# Refining a helical minibinder against ThiS

The starting design is an 84-residue minibinder directed at the sulfur carrier protein ThiS. All structures and binding effects described here are computed predictions, not measurements.

Target sequence: MTITVLVNGERRALEDPVELGALVARFTSAPSGVAAALNETVVPRSRWAATRLAEGDRVEILTAVQGG

Starting design: DDELIDEFLEETAKLFKQIKKGGSFKKLFKIARKLVKIYRKVRKKIKKTKDSKKKAKLEKILKLLVMLIQILLAIMEKIEKKQQ

The binder lays its second and third helices against ThiS. Its Ala32, Val36, Ile69 and Leu73 cover a nonpolar patch formed by target Ala37, Val42, Pro44 and Leu62. Alongside, binder Arg33, Lys37 and Arg40 form salt bridges with target Glu40, and binder Glu80 pairs with target Arg47.

Each variant is built on the best design so far, called the parent, and compared with it. Residues belong to the binder unless marked as the target's.

## The nonpolar patch and its acidic border

The first variant is p.Ala32Val + p.Arg33Met + p.Glu77Lys. Predicted outcome: a large loss of affinity. In the parent, Ala32 rests on target Val42, Arg33 pairs with target Glu40, and Glu77 lies against target Pro44. The variant cannot be placed reliably, so its contacts are unknown. Crowding at position 32 and the missing charge at 33 are plausible causes.

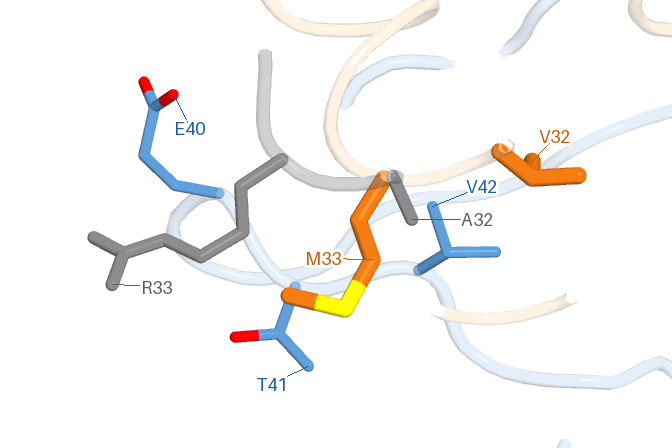
Replacements p.Arg33Met + p.Ala32Val near target Glu40, Thr41 and Val42, with old side chains gray, new ones orange and target residues blue. Throughout, dashed lines are the polar contacts of just the one model drawn; the description keeps to bonds found in a majority of the models.

Next to the parent, p.Ala32Asn + p.Ile69Leu is predicted to bind worse. Again, no dependable binding arrangement emerges. Asparagine may be too large or too polar beside target Val42, while leucine reshapes a side chain that meets target Leu62.

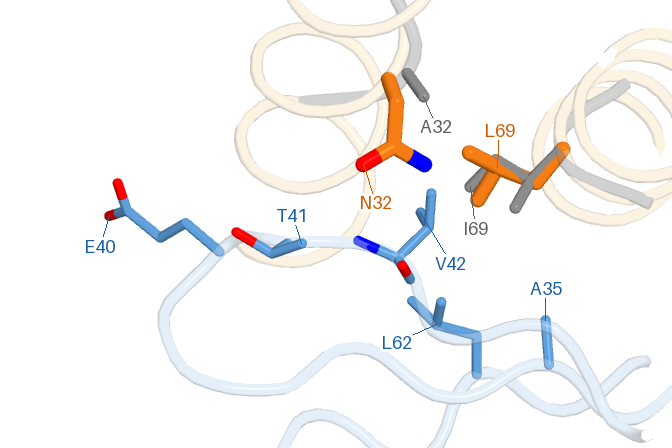
Replacements p.Ile69Leu + p.Ala32Asn, overlaid on the parent's pose near target Val42 and Leu62.

Against the parent, p.Val36Lys + p.Ile69Ala loses heavily on predicted affinity. The original residues touch target Ala37 and Leu62, respectively, and the variant's placement is uncertain. Putting a charge into this nonpolar region while removing most of a hydrophobic side chain probably suits it poorly.

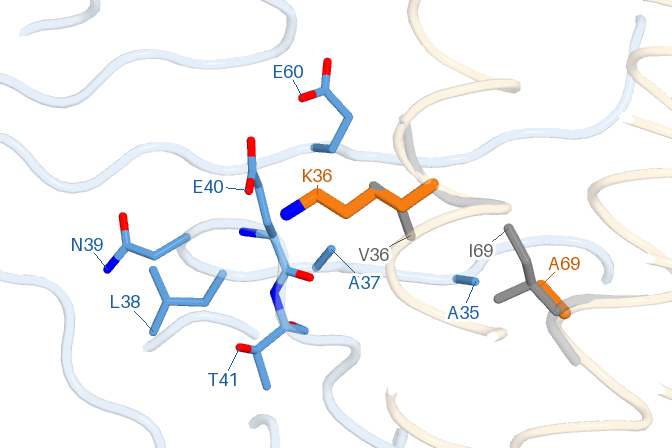
Replacements p.Val36Lys + p.Ile69Ala, overlaid on the parent's pose near target Ala35, Ala37 and Glu60.

For p.Lys37Arg + p.Tyr39Phe, the prediction is a gain of affinity. Arg37 keeps the salt bridge to target Glu40 and also lies against that residue. Phe39 gives up tyrosine's hydrogen bond to the backbone of target Thr63 but still covers target Glu60 and Leu62. The hydroxyl seems dispensable, and arginine's broad charged group may fit better than lysine's. Both replacements carry forward.

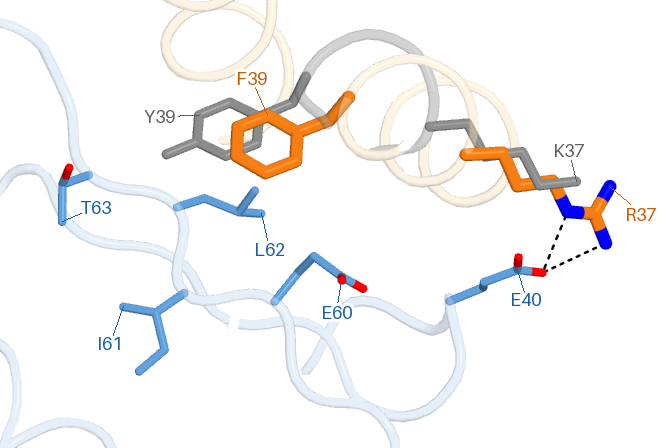
Replacements p.Tyr39Phe + p.Lys37Arg with target Glu40, Glu60, Leu62 and Thr63.

## Along helix 2 and across to helix 3

The p.Phe25Leu variant is predicted to bind better than its parent. Neither side chain holds a lasting contact with ThiS, but nearby Phe29 gains one with target Val42. The effect may be indirect, with the smaller residue letting its neighbor settle. Leu25 is kept.

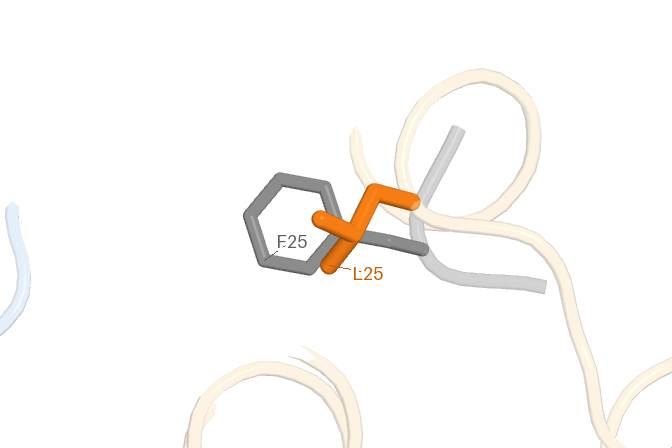
Replacement p.Phe25Leu, with no target residue close enough to draw.

Against this parent, p.Phe39Met + p.Leu73Met loses by a wide margin on computed affinity. Met39 retains the contacts with target Glu60 and Leu62, whereas Met73 keeps target Val42 but trades target Pro44 for Ala35. Val36, Lys63 and Gln70 each lose a contact, although Arg43 and Gln70 gain polar ones. Flexible methionines may seat the helices less well.

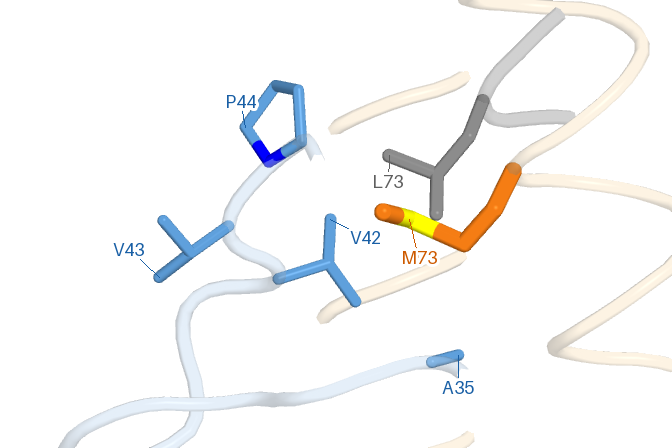
Replacement p.Leu73Met among target Ala35, Val42 and Pro44.

Next is p.Phe39Leu + p.Glu59Gly. Predicted outcome: loss of affinity. Leu39 reaches target Leu62 but no longer Glu60, position 59 loses a faint contact with target Gln66, and Leu73 leaves target Pro44. New polar bonds from Arg43 do not appear to compensate. The missing ring could be responsible, as could glycine's tendency to loosen a helix.

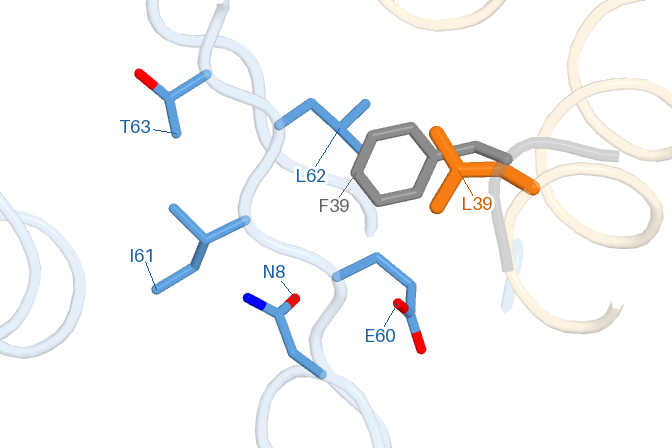
Replacement p.Phe39Leu beside target Asn8, Glu60 and Leu62.

Compared with the parent, p.Phe29Thr + p.Arg33Asn is expected to bind much worse. Thr29 falls short of target Thr41 and Val42, which the ring covers. Asn33 exchanges the salt bridge with target Glu40 for a hydrogen bond to the backbone of target Val42. Arg37, Phe39 and Lys47 lose contacts too, suggesting a disturbance along helix 2.

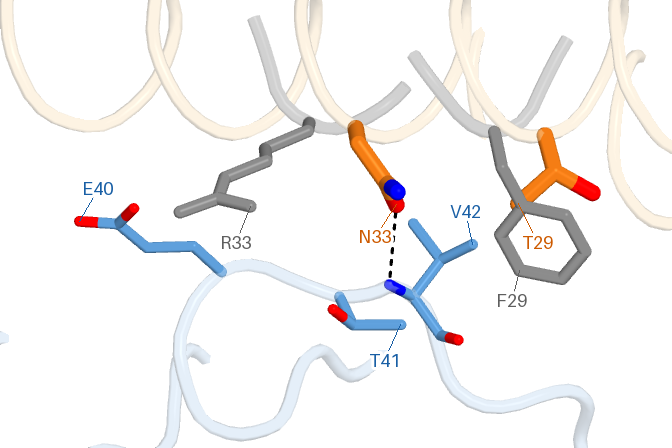
Replacements p.Arg33Asn + p.Phe29Thr facing target Glu40, Thr41 and Val42.

Against the parent, p.Phe29Tyr + p.Ala32Gly wins on predicted affinity. Tyr29 preserves the ring contacts with target Thr41 and Val42 and adds a hydrogen bond to target Arg47. Gly32, lacking alanine's methyl group, only grazes target Val42. The new bond, the extra room or both may help, and the pair carries forward.

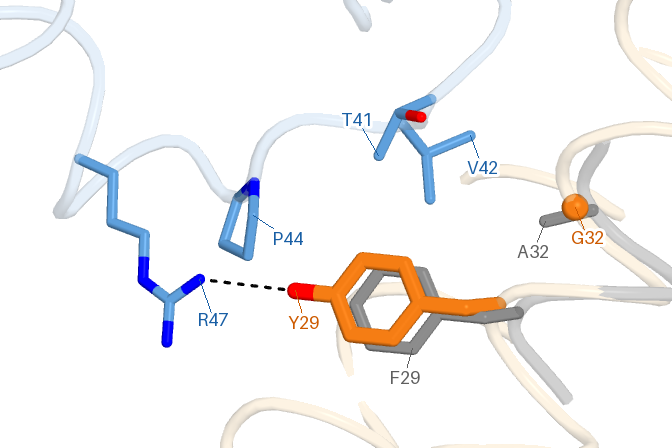
Replacements p.Phe29Tyr + p.Ala32Gly with target Thr41, Val42 and Arg47.

For p.Val36Thr + p.Glu77Leu, the computed result is a loss of affinity. Thr36 meets target Ala37 and Glu60 just as valine does, and Leu77 drops only a marginal contact with target Ser46. The contacts explain little, though burying threonine's hydroxyl could be costly.

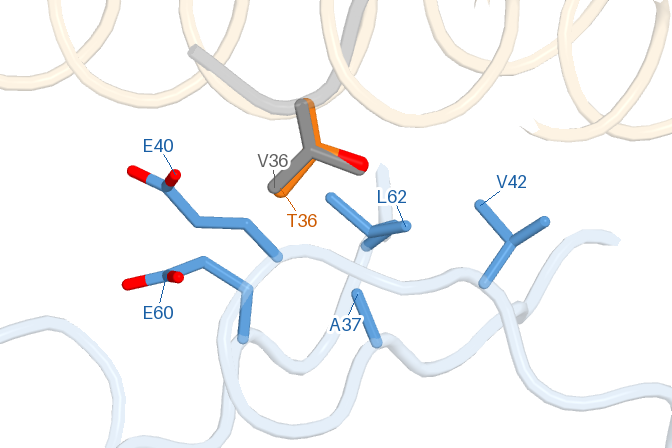
Replacement p.Val36Thr near target Ala37 and Glu60.

Next to the parent, p.Val36Ile + p.Phe39Leu + p.Ile69Phe is predicted to bind far worse. Ile36 keeps target Ala37 but shifts from target Glu60 to Glu40, and Leu39 stays on target Leu62. Phe69 spreads beyond target Leu62 to Ala35 and Val42, while Lys63 and Val66 lose target Ala64 and Thr63. Extra bulk at the center may lift part of helix 3 away.

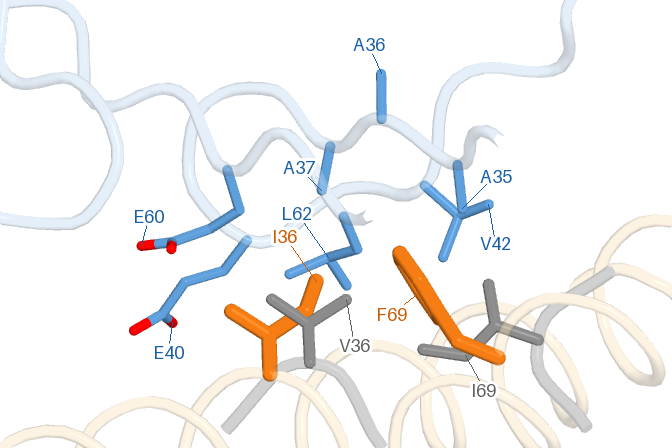
Replacements p.Val36Ile + p.Ile69Phe over target Ala35, Ala37, Val42 and Leu62.

## The face of helix 3

The p.Lys63Arg + p.Glu80Asp variant roughly ties with the parent on modelled affinity. Arg63 lies against target Ala64 as lysine does, while the shorter Asp80 loses the salt bridge and only brushes target Arg47. That bridge may contribute little, unless the two changes offset each other. The parent stays.

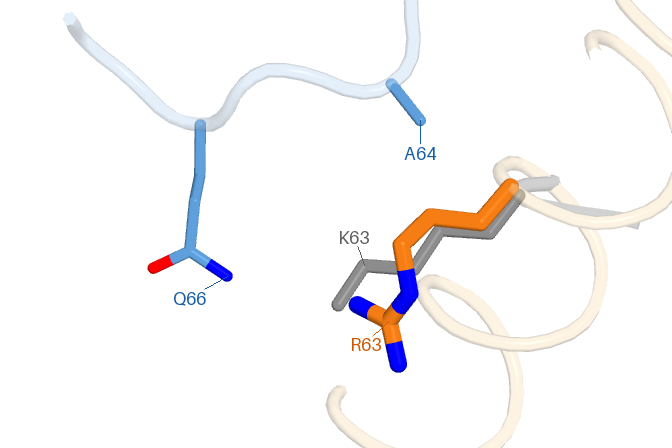
Replacement p.Lys63Arg beside target Ala64 and Gln66.

Now consider p.Leu73Gly + p.Glu80Trp. Predicted outcome: a large loss of affinity. Gly73 scarcely reaches target Val42 and Pro44, which leucine covers, and Tyr29 also loses target Val42. Trp80 leans on target Pro44 and Arg47 in place of the salt bridge. Although Leu72 picks up target Val42, removing the side chain at 73 probably leaves a hollow and weakens the helix.

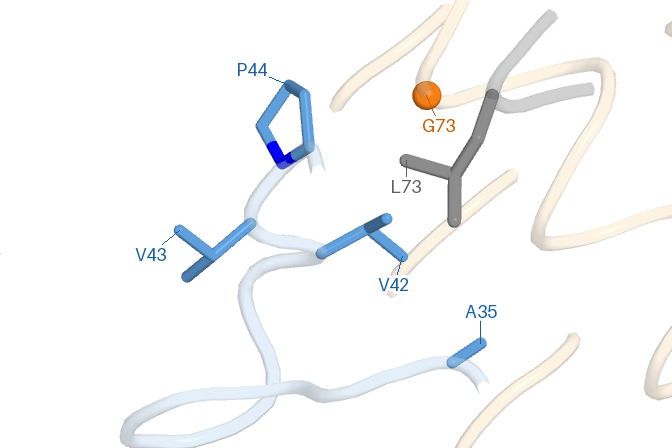
Replacement p.Leu73Gly opposite target Val42 and Pro44.

Compared with the parent, p.Lys47Asn + p.Glu59Lys + p.Ile69Val is expected to bind better. Asn47 gives up a salt bridge to target Glu10, and Lys59 gains a contact with target Gly68 at the chain's end. Where isoleucine presses on target Leu62, Val69 lightly touches target Ala35, Val42 and Leu62. Relief of crowding or the new contact could explain the gain, but their shares cannot be separated. All three replacements are kept.

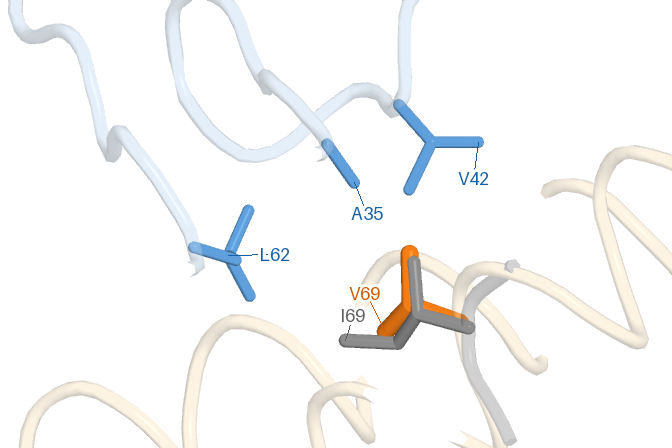
Replacement p.Ile69Val with target Ala35, Val42 and Leu62.

Against the new parent, p.Phe39Met + p.Val69Phe loses heavily on predicted affinity. Met39 retains target Leu62 but not Glu60. Phe69 turns valine's light touches into full contacts, yet Met76 loses target Val42. Once again, a ring at 69 comes with lost contact elsewhere on helix 3, as if it acts as a wedge.

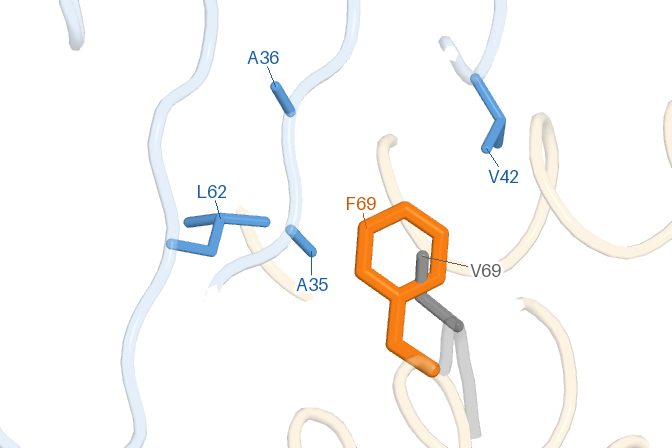
Replacement p.Val69Phe with target Ala35, Val42 and Leu62.

For p.Lys63Glu + p.Gln70Asn, the prediction is essentially no change in affinity. Position 63 still meets target Ala64, and position 70 still meets target Gly33. With lysine, arginine and glutamate all tolerated, the sign of the charge at 63 seems unimportant. Neither replacement is adopted.

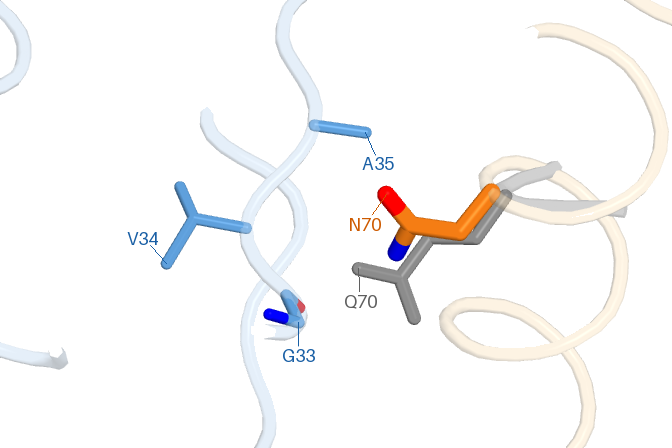
Replacement p.Gln70Asn alongside target Gly33, Val34 and Ala35.

Next to the parent, p.Val66Gln + p.Gln70Thr is predicted to bind worse. Gln66 keeps valine's contacts with target Leu62 and Thr63 and adds a hydrogen bond to the backbone of target Gly33. Thr70 leaves that glycine and only skims target Ala35. The new bond may not repay this loss or the cost of placing an amide against a leucine.

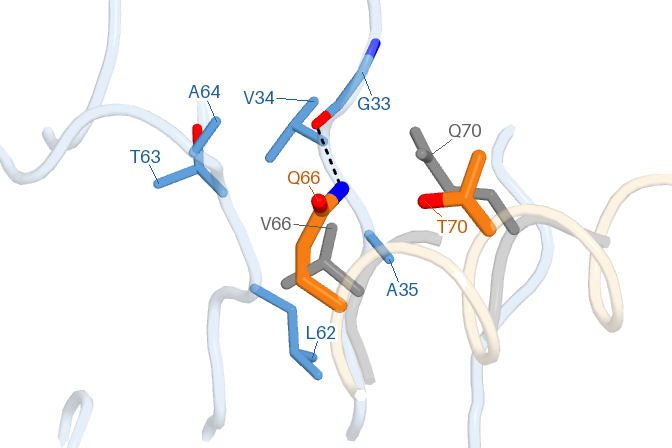
Replacements p.Val66Gln + p.Gln70Thr near target Gly33, Ala35, Leu62 and Thr63.

## The target loop from Glu40 to Val42

Against the parent, p.Arg37His + p.Lys63Phe loses on computed affinity. His37 still touches target Glu40, but a hydrogen bond takes the place of the salt bridge. Phe63 maintains the contact with target Ala64. Histidine is mostly uncharged at neutral pH, so weaker attraction to the acidic border is a likely contributor.

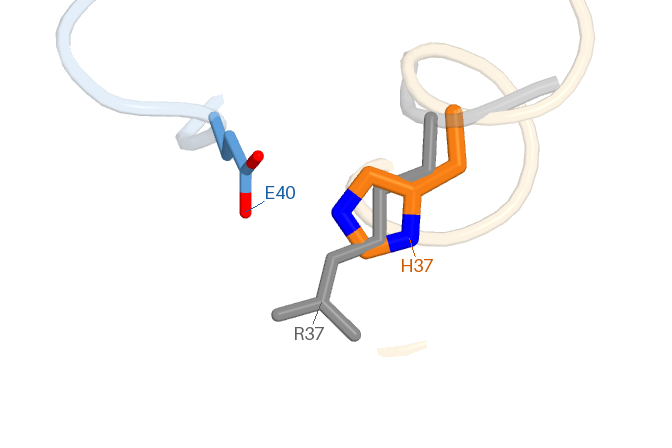
Replacement p.Arg37His facing target Glu40.

The p.Gly32Ala variant restores a starting residue. Predicted outcome: loss of affinity. Alanine rests against target Val42, which glycine hardly reaches, so more contact accompanies a poorer result. This single replacement isolates a preference for glycine in this parent, perhaps because it lets helix 2 approach the target loop more closely. Gly32 stays.

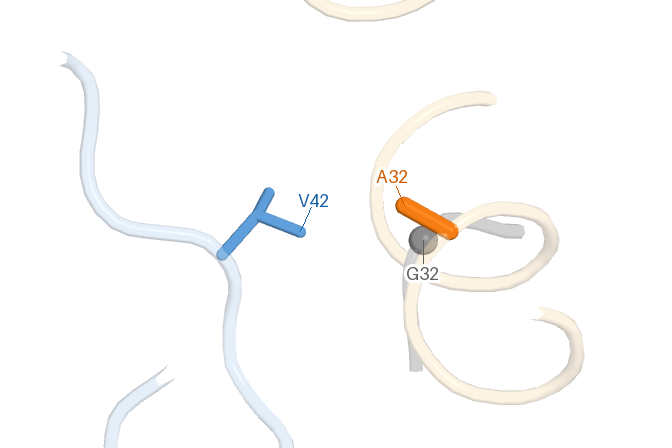
Replacement p.Gly32Ala facing target Val42.

## The whole interface

The best design is p.Phe25Leu + p.Phe29Tyr + p.Ala32Gly + p.Lys37Arg + p.Tyr39Phe + p.Lys47Asn + p.Glu59Lys + p.Ile69Val. It is predicted to bind far better than the start, and its interface is modelled with confidence.

Final sequence: DDELIDEFLEETAKLFKQIKKGGSLKKLYKIGRKLVRIFRKVRKKINKTKDSKKKAKLKKILKLLVMLVQILLAIMEKIEKKQQ

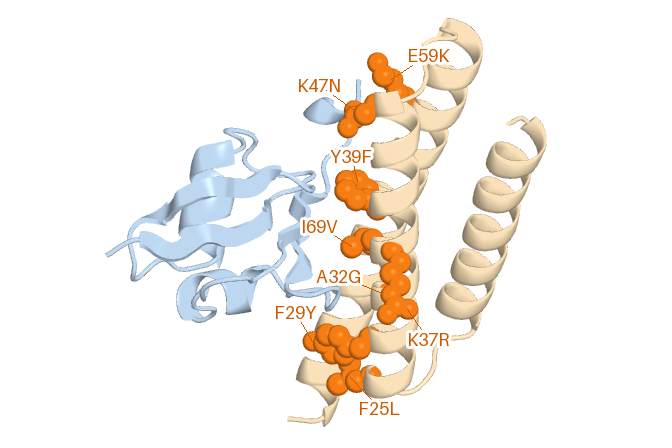
The final complex, with the target pale blue, the binder pale orange and side chains that differ from the start as orange spheres.

Against ThiS, the predictions favor a nonpolar center of carefully limited bulk: valine at 36 against target Ala37, valine at 66 against target Leu62, a compact valine at 69, and leucine at 73 over target Val42 and Pro44. They favor glycine at 32 and aromatic rings on either side, with Tyr29 on target Thr41 and Val42 and Phe39 on target Glu60 and Leu62. Outside the direct contacts, leucine is preferred to phenylalanine at 25. Only positions 25 and 32 are tested alone, so the other preferences are inferred from combinations.

At the acidic border, the predictions favor keeping arginines at 33 and 37 beside target Glu40, while the unvaried Arg40 bridges target Glu40 and Glu60. They appear more permissive about the charge at 63 and about shortening Gln70 to asparagine or Glu80 to aspartate.

The predictions argue against polar residues at 36 or 66, a bulky ring at 69, removal of the rings at 29 or 39, and glycine or methionine at 73. Added contacts alone are a poor guide: a salt bridge from binder Arg43 to target Glu60 appears repeatedly in variants with weaker predicted binding. What the predictions favor is a set of side chains sized to let both helices lie against ThiS together.